Engineer: What surface does this nanobody cover on its target, the Cox17-like copper metallochaperone from Orrella dioscoreae?

Analyst: It covers strands bearing methionine and histidine side chains, along with neighboring loops that offer polar groups and lysines. Every structure and binding outcome here is computed, with nothing measured.

Engineer: The target sequence is: MILRSIAAGLLGLALSTSALAADIAIDAPWVRASAPGQKNGAGYLAVTNTGQAPDRLLGISSAAAGRVELHTVVNEKGVASMRPVEAVDLAPGATVTMSPGGYHIMFLKLAEPFKQGATVAATLRFECAGEVPVNFEVKPATYTGTPAGNDAGKDAGHAGHGAHKH

The starting binder is: EVQLVESGGGLVQPGGSLTLSCAASGFTFDYFDMAWYRQAPGKKRELVAYIESDGDTYYMKSVKGRFTISRDNAKNSVYLQMNSLRAEDTAVYYCAADNPIDFRIYWGQGTLVTVSS

A model of the two together, with the target as the first chain:
Amino acid sequence: MILRSIAAGLLGLALSTSALAADIAIDAPWVRASAPGQKNGAGYLAVTNTGQAPDRLLGISSAAAGRVELHTVVNEKGVASMRPVEAVDLAPGATVTMSPGGYHIMFLKLAEPFKQGATVAATLRFECAGEVPVNFEVKPATYTGTPAGNDAGKDAGHAGHGAHKH
Amino acid sequence: EVQLVESGGGLVQPGGSLTLSCAASGFTFDYFDMAWYRQAPGKKRELVAYIESDGDTYYMKSVKGRFTISRDNAKNSVYLQMNSLRAEDTAVYYCAADNPIDFRIYWGQGTLVTVSS
């Protein structure tokens, strides 16, 4: 069943019979709850291009922050550093899974701290699919993105080291 | 391993001053935002002062003008100068490091400040 991707754009979704054919699937959008006064936060999700044509994630916006940026982590001589990215390429059928050690969304200058149990509304902007709304679940401050009792740590590959070691 | 070690807590009379220090290791200090939090008995931990990696600062209302946060990147250290101390400043004070990659907070063990009334 098509998720929130069908709901992209209010009235555009009402006409979105064609959107089902070239959709974007968003999975597991989350942010970590903020400490009091924390000014920035990070968000994560998995995005799949379910269509037959290439697409690109170009940006993200949210009223929850003064600025939202897409970043990646690069390793230079064993030192992790962050770099902003202009776009994430999505080949047909490809899934890009965001993680602390890879692509992630930076919510800068938070309007309010992220509170556990709430949601953070955002809009993803794709080159072909257009605007796709997403709601990030605010997880506990200790959450690492690894589902309990699953093999997600094996899939993430960095659960015990780089993904959340910083 | 990330380590934050606070020092400088103690007993002080109202109106007095203390300087708290926090020595950091196990990470690239210059990239992290640093902060002091405090927790009084039976209360939630609260932000006292925050200093960004570029030096910009933020304070809670009740300490603004009395407390000064600073950092020394050459010594991997962050400080809290506390002046005009009041009984309500009695708490365990925690050094905190805000990881710029995932904004996960690392905590020190805490140092007790007691302002006798």

Numbering runs sequentially along each chain, without an antibody scheme. The reference is the best design so far, initially this one. How does Y50D+Y58S+N99Q+R104N compare?

Analyst: It is predicted to bind worse. In the binder's CDR2, Y58 rests against target K39 and Y50 grazes it. In CDR3, R104 brushes target R32, while N99 has no steady partner. The variant cannot be placed reliably. Losing both aromatic rings beside the lysine may matter, but no substitution is isolated.

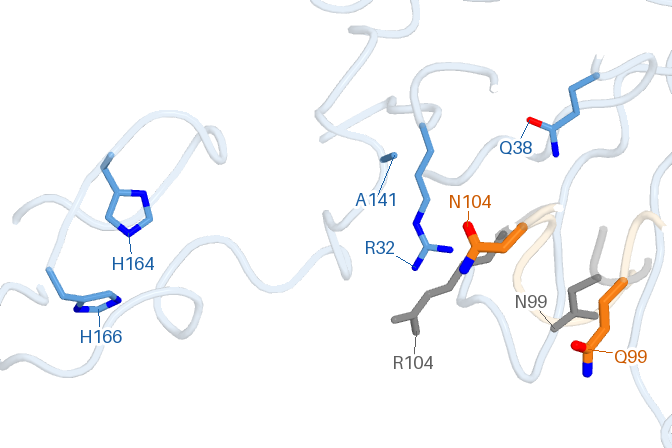
R104N and N99Q near target R32 and Q38, with old side chains gray, new ones orange and target residues blue. Only one of the repeated predictions is pictured each time, with dashes for its possible hydrogen bonds; the text follows the consensus of the predictions, so the two can differ.

Engineer: What about I101A, in CDR3?

Analyst: The predicted effect is negative. Binder I101 lies against target A80 and M82, and its backbone hydrogen-bonds to target H104. Alanine offers less hydrophobic surface, a plausible cost, though its own contacts are uncertain.

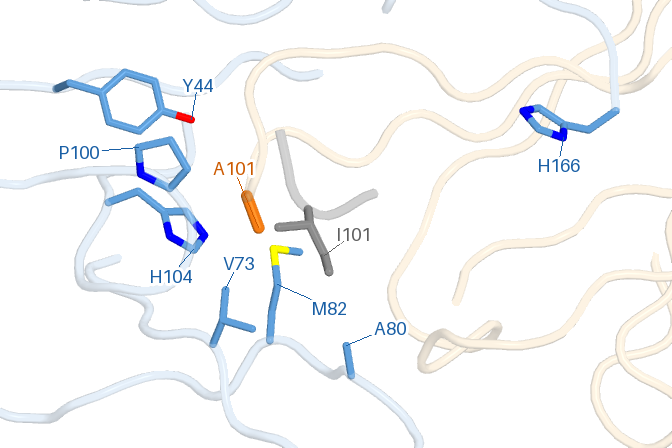
I101A with target A80, M82 and H104.

Engineer: And P100M, next door?

Analyst: That variant is expected to be a weaker binder. Binder P100 only skims target M82 and M106, and methionine yields no dependable pose. Proline restricts the backbone, so its value may lie in shaping CDR3.

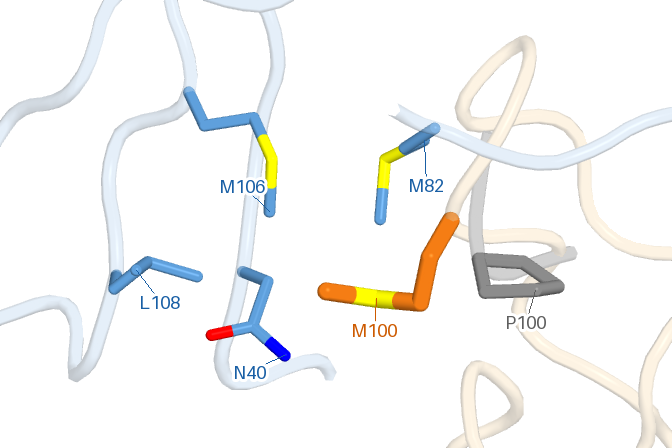
P100M with target M82 and M106.

Engineer: What does F103N do?

Analyst: It is predicted to destabilize the complex. Binder F103 covers target N40, G41, A42 and M106, with a backbone hydrogen bond to target Q38. Asparagine, which leaves the binding mode unresolved, may give up that packing without compensation.

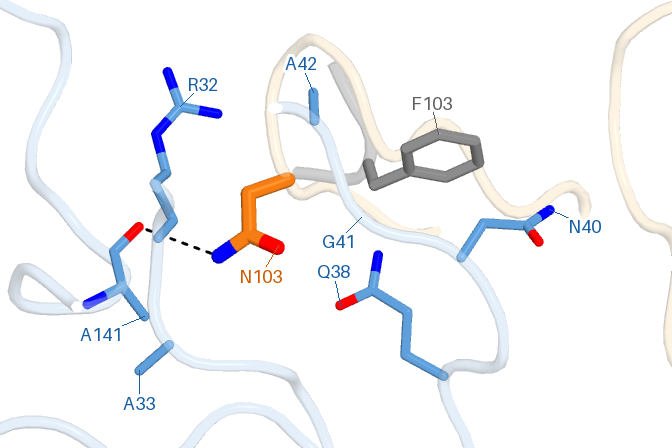
F103N with target Q38, N40, G41 and A42.

Engineer: How does I105W fare?

Analyst: It is predicted to bind worse. Binder I105, late in CDR3, fits against target A35 and Q38. Tryptophan may be too bulky there, though there is no trustworthy pose to confirm crowding.

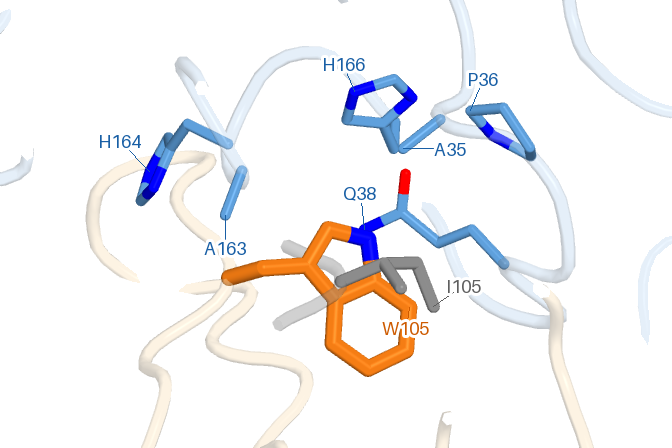
I105W with target A35, P36 and Q38.

Engineer: What happens with F103H?

Analyst: The predicted effect is neutral, so the reference stays. Histidine keeps the packing against target G41, A42 and M106, but loses the N40 contact and the backbone bond to Q38. Elsewhere, binder D33 gains a hydrogen bond to target N40 and binder P100 meets target M82, perhaps balancing the losses.

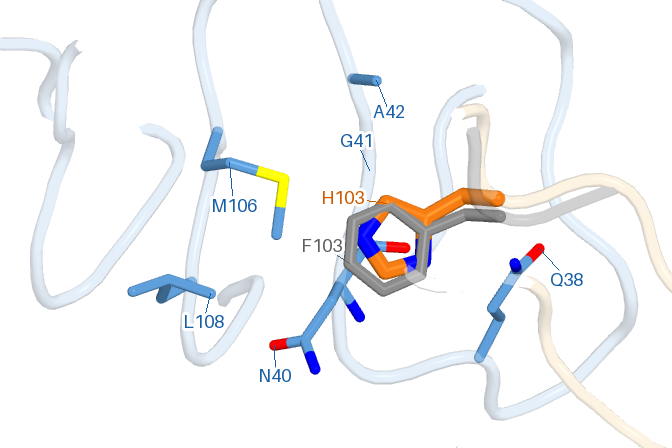
F103H with target G41, A42 and M106.

Engineer: And D98Q+P100L+I101A+I105L, all in CDR3?

Analyst: The predicted effect is negative. In the reference, binder D98 hydrogen-bonds to target Q38, while the other three supply nonpolar contacts around target M82 and A35. The variant has no reliable placement, and the blame cannot be divided.

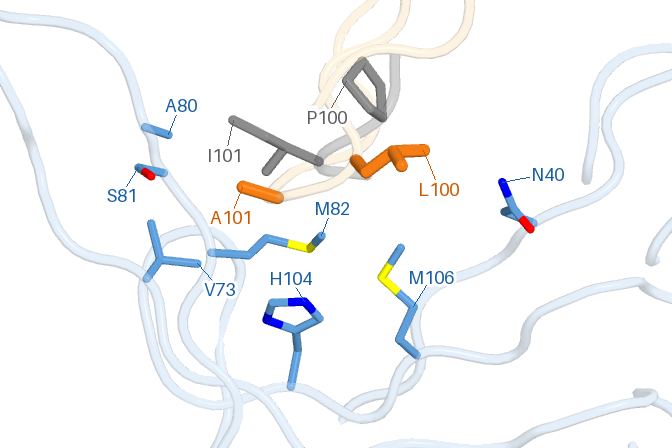
I101A and P100L with target A80, M82, H104 and M106.

Engineer: How about Y50F+N99S+F103L+R104S?

Analyst: This is expected to be a weaker binder. It removes a hydroxyl near target K39, the ring over target G41 and A42, and the arginine near target R32. What replaces those contacts is unclear, as is which substitution matters.

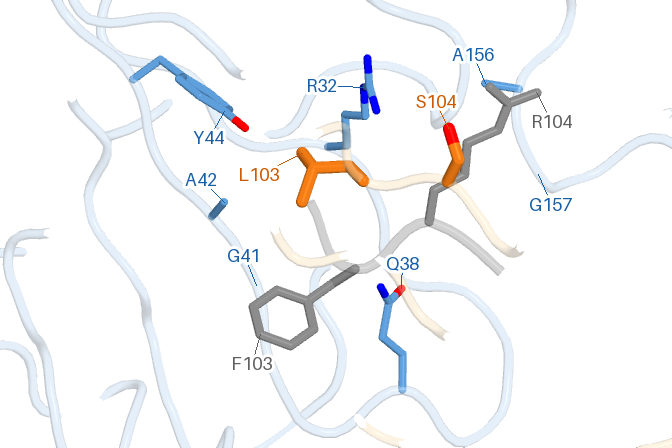
F103L and R104S with target R32, Q38, G41 and A42.

Engineer: What does D98H do alone?

Analyst: It is predicted to destabilize the complex. Aspartate both touches and hydrogen-bonds to target Q38. Histidine gives no credible pose, and its ring may fit poorly where a short polar group sat.

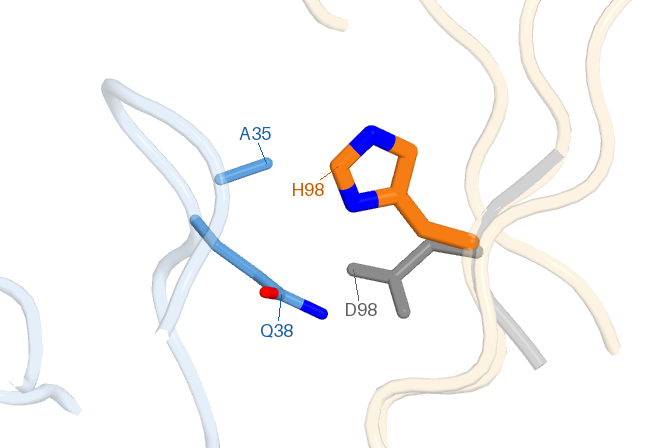
D98H laid onto the earlier design's pose, with target A35 and Q38.

Engineer: And F103G?

Analyst: It is predicted to bind better and becomes the reference. Glycine gives up the ring's packing but keeps the backbone bond to target Q38. The binder shifts, its D33 bonding to target N40 and its D98 to the backbone of target K39 and N40. Since asparagine fared worse, shrinking the residue is not sufficient. Glycine's flexibility, or its complete lack of a side chain, may let these polar groups meet.

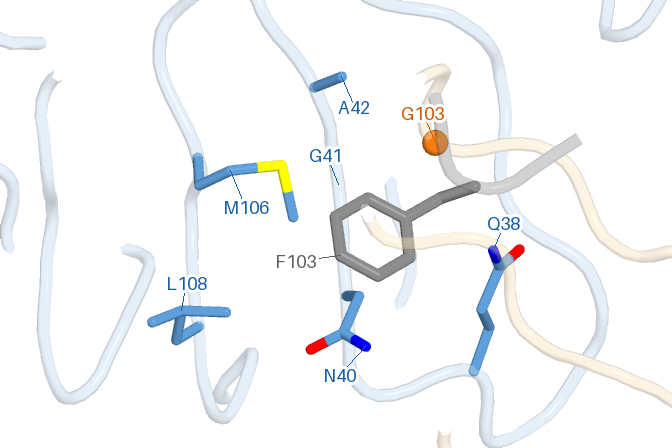
F103G with target Q38, N40, G41, A42 and M106.

Engineer: From that reference, what about Y50H+Y58F+D98L+D102I?

Analyst: The predicted effect is strongly negative. In the reference, binder Y50 and Y58 lie against target K39, binder D98 bonds to target Q38, K39 and N40, and binder D102's backbone bonds to target R32. The variant finds no convincing arrangement. Leucine's side chain cannot hydrogen-bond, making D98L a suspect, though an unproven one.

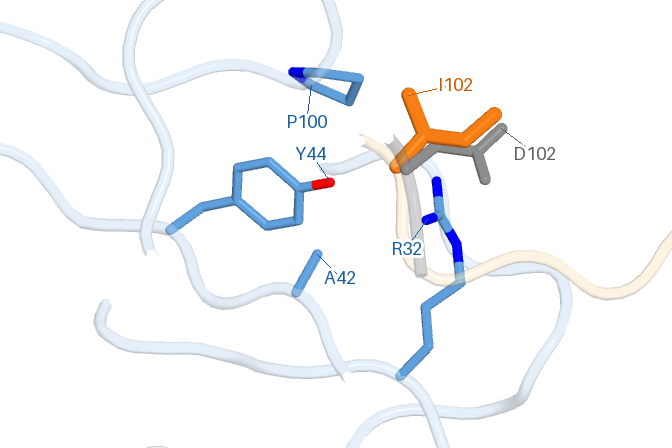
D102I laid onto the earlier design's pose, with target R32, A42 and Y44.

Engineer: How does Y50W compare?

Analyst: It is predicted to stabilize the complex and is carried forward. Tyrosine touched target K39 and bonded to its backbone, whereas tryptophan spreads across target Q38 and K39. Binder D98 gains a hydrogen bond to target N40, but loses its Q38 packing and its bonds to the target backbone. The broader ring may outweigh those losses.

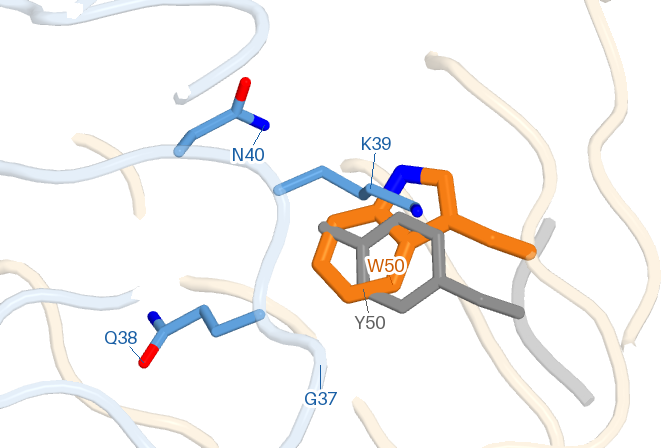
Y50W with target G37, Q38, K39 and N40.

Engineer: What about P100L+I101A+R104K+I105L?

Analyst: It is expected to be a much weaker binder. Binder I101 had a backbone bond to target Y44 and nestled among target V73, M82, P100 and H104, but alanine makes only glancing contacts. Binder K104 loses arginine's contact with target R32. Binder L100 keeps target M82 and M106 and adds N40, while L105 keeps target A35 and Q38. Removing proline might reshape the loop, but the causes are entangled.

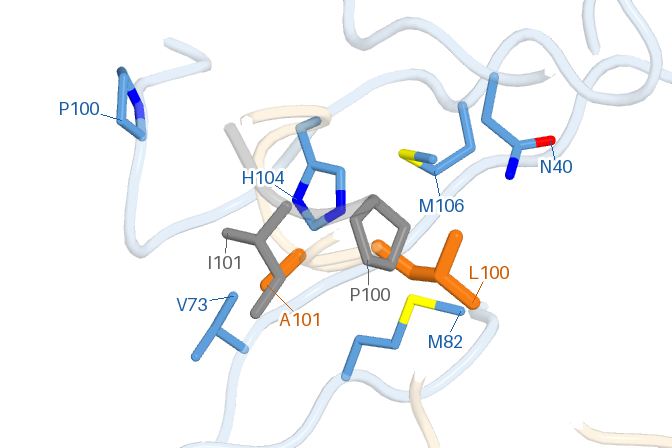
I101A and P100L with target N40, V73, M82, H104 and M106.

Engineer: And W50Y+D98S+I101A+I105L?

Analyst: It is predicted to bind far better and becomes the reference. The restored binder Y50 lies along target G37, Q38 and K39 and regains its bond to the K39 backbone. Binder S98 keeps the bonds to target Q38 and N40, adding one from its own backbone to N40. Binder A101 retains the bond to target Y44 and the packing against M82 and H104, while L105 takes over isoleucine's contacts. As the pose shifts, CDR1 gains packing, with Y31 on target H71, F32 on target M82 and D33 on target N40.

No single substitution earns the credit. I101A was unfavorable alone in the starting design, and appeared with I105L in two unfavorable combinations, so context seems important.

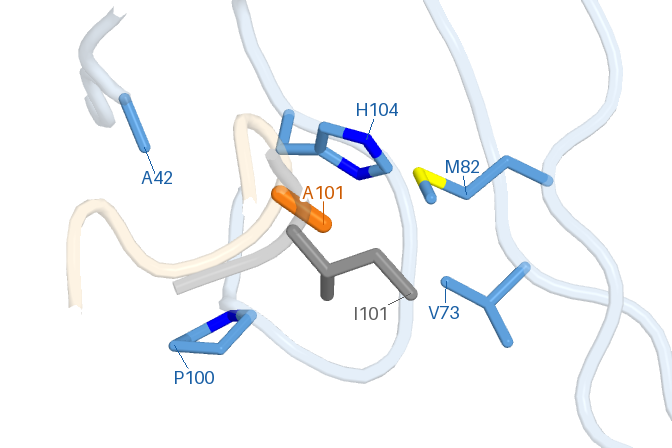
I101A with target V73, M82 and H104.

Engineer: What does Y31W do in CDR1?

Analyst: Predicted binding is about the same, so tyrosine stays. Tryptophan keeps target H71 and M82 and reaches P84 in a shifted pose, but the added contact brings no evident benefit.

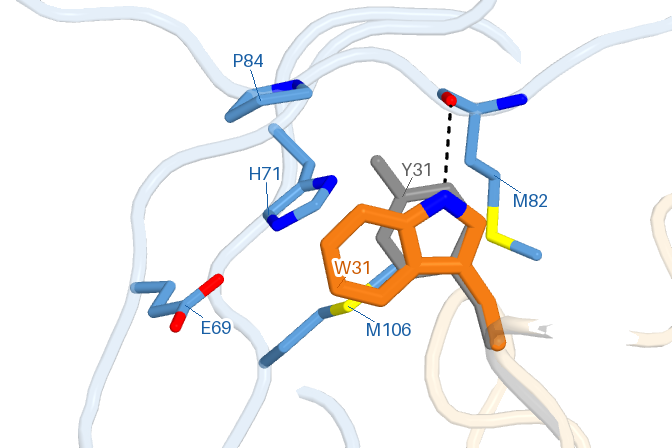
Y31W with target H71, M82 and P84.

Engineer: And F32L?

Analyst: The predicted effect is neutral, and the reference is kept. Leucine loses phenylalanine's contact with target M82. The pose shifts, separating binder Y31 from target H71 and binder P100 from target M82. In possible compensation, binder G26 forms a backbone bond with target A80, binder F27 meets target A80 and S81, and binder R104's positive charge moves away from target R32.

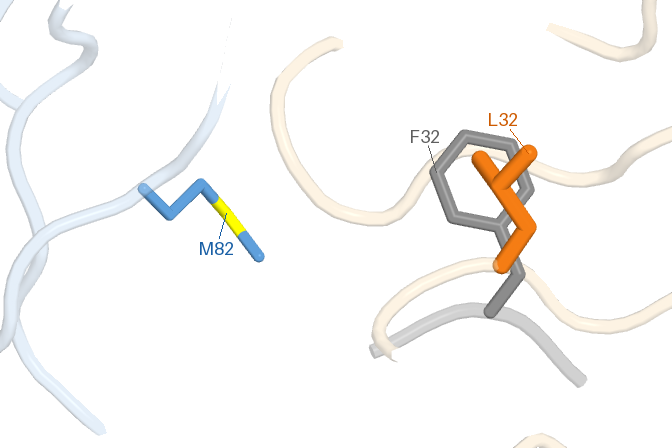
F32L with target M82.

Engineer: Which design ranks best overall?

Analyst: The one carrying D98S+I101A+F103G+I105L, which is predicted to bind far better than the start, with a confidently modelled interface. Its sequence is: EVQLVESGGGLVQPGGSLTLSCAASGFTFDYFDMAWYRQAPGKKRELVAYIESDGDTYYMKSVKGRFTISRDNAKNSVYLQMNSLRAEDTAVYYCAASNPADGRLYWGQGTLVTVSS

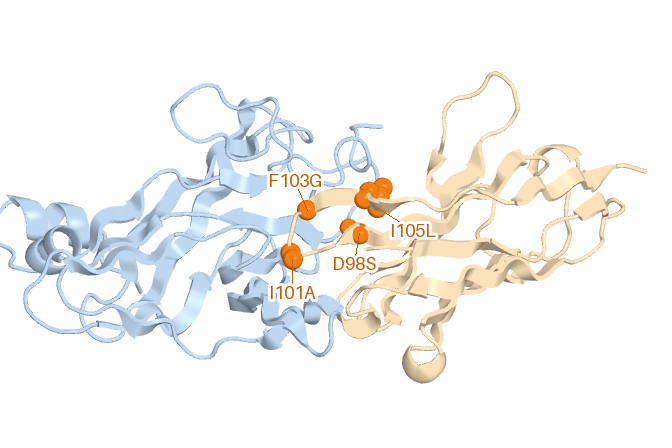
The whole final complex, with the target pale blue, the binder pale orange and side chains that differ from the start as orange spheres.

Engineer: What does this target want from a binder?

Analyst: The predictions favor hydrogen bonds and aromatic packing along target Q38, K39 and N40. On the binder, that means short polar residues at 33 and 98, aromatic rings at 50 and 58, and glycine at 103. Acidic binder residues E52, D54 and D56 form modelled salt bridges with target K109.

Around target M82, the favored design offers nonpolar surface from binder P100, A101, Y31 and F32, although tryptophan at 31 or leucine at 32 does about as well. Alanine at 101 is supported only alongside its companion substitutions. The binder's backbone at 101 and 102 bonds to target Y44 and R32, respectively, and an aliphatic residue at 105 suits target A35 and Q38.

The predictions disfavor histidine at binder position 98, methionine at 100, asparagine at 103 and tryptophan at 105. Every variant that enlarges residue 98 or replaces the proline at 100 is predicted to bind worse, though most of those change other positions too.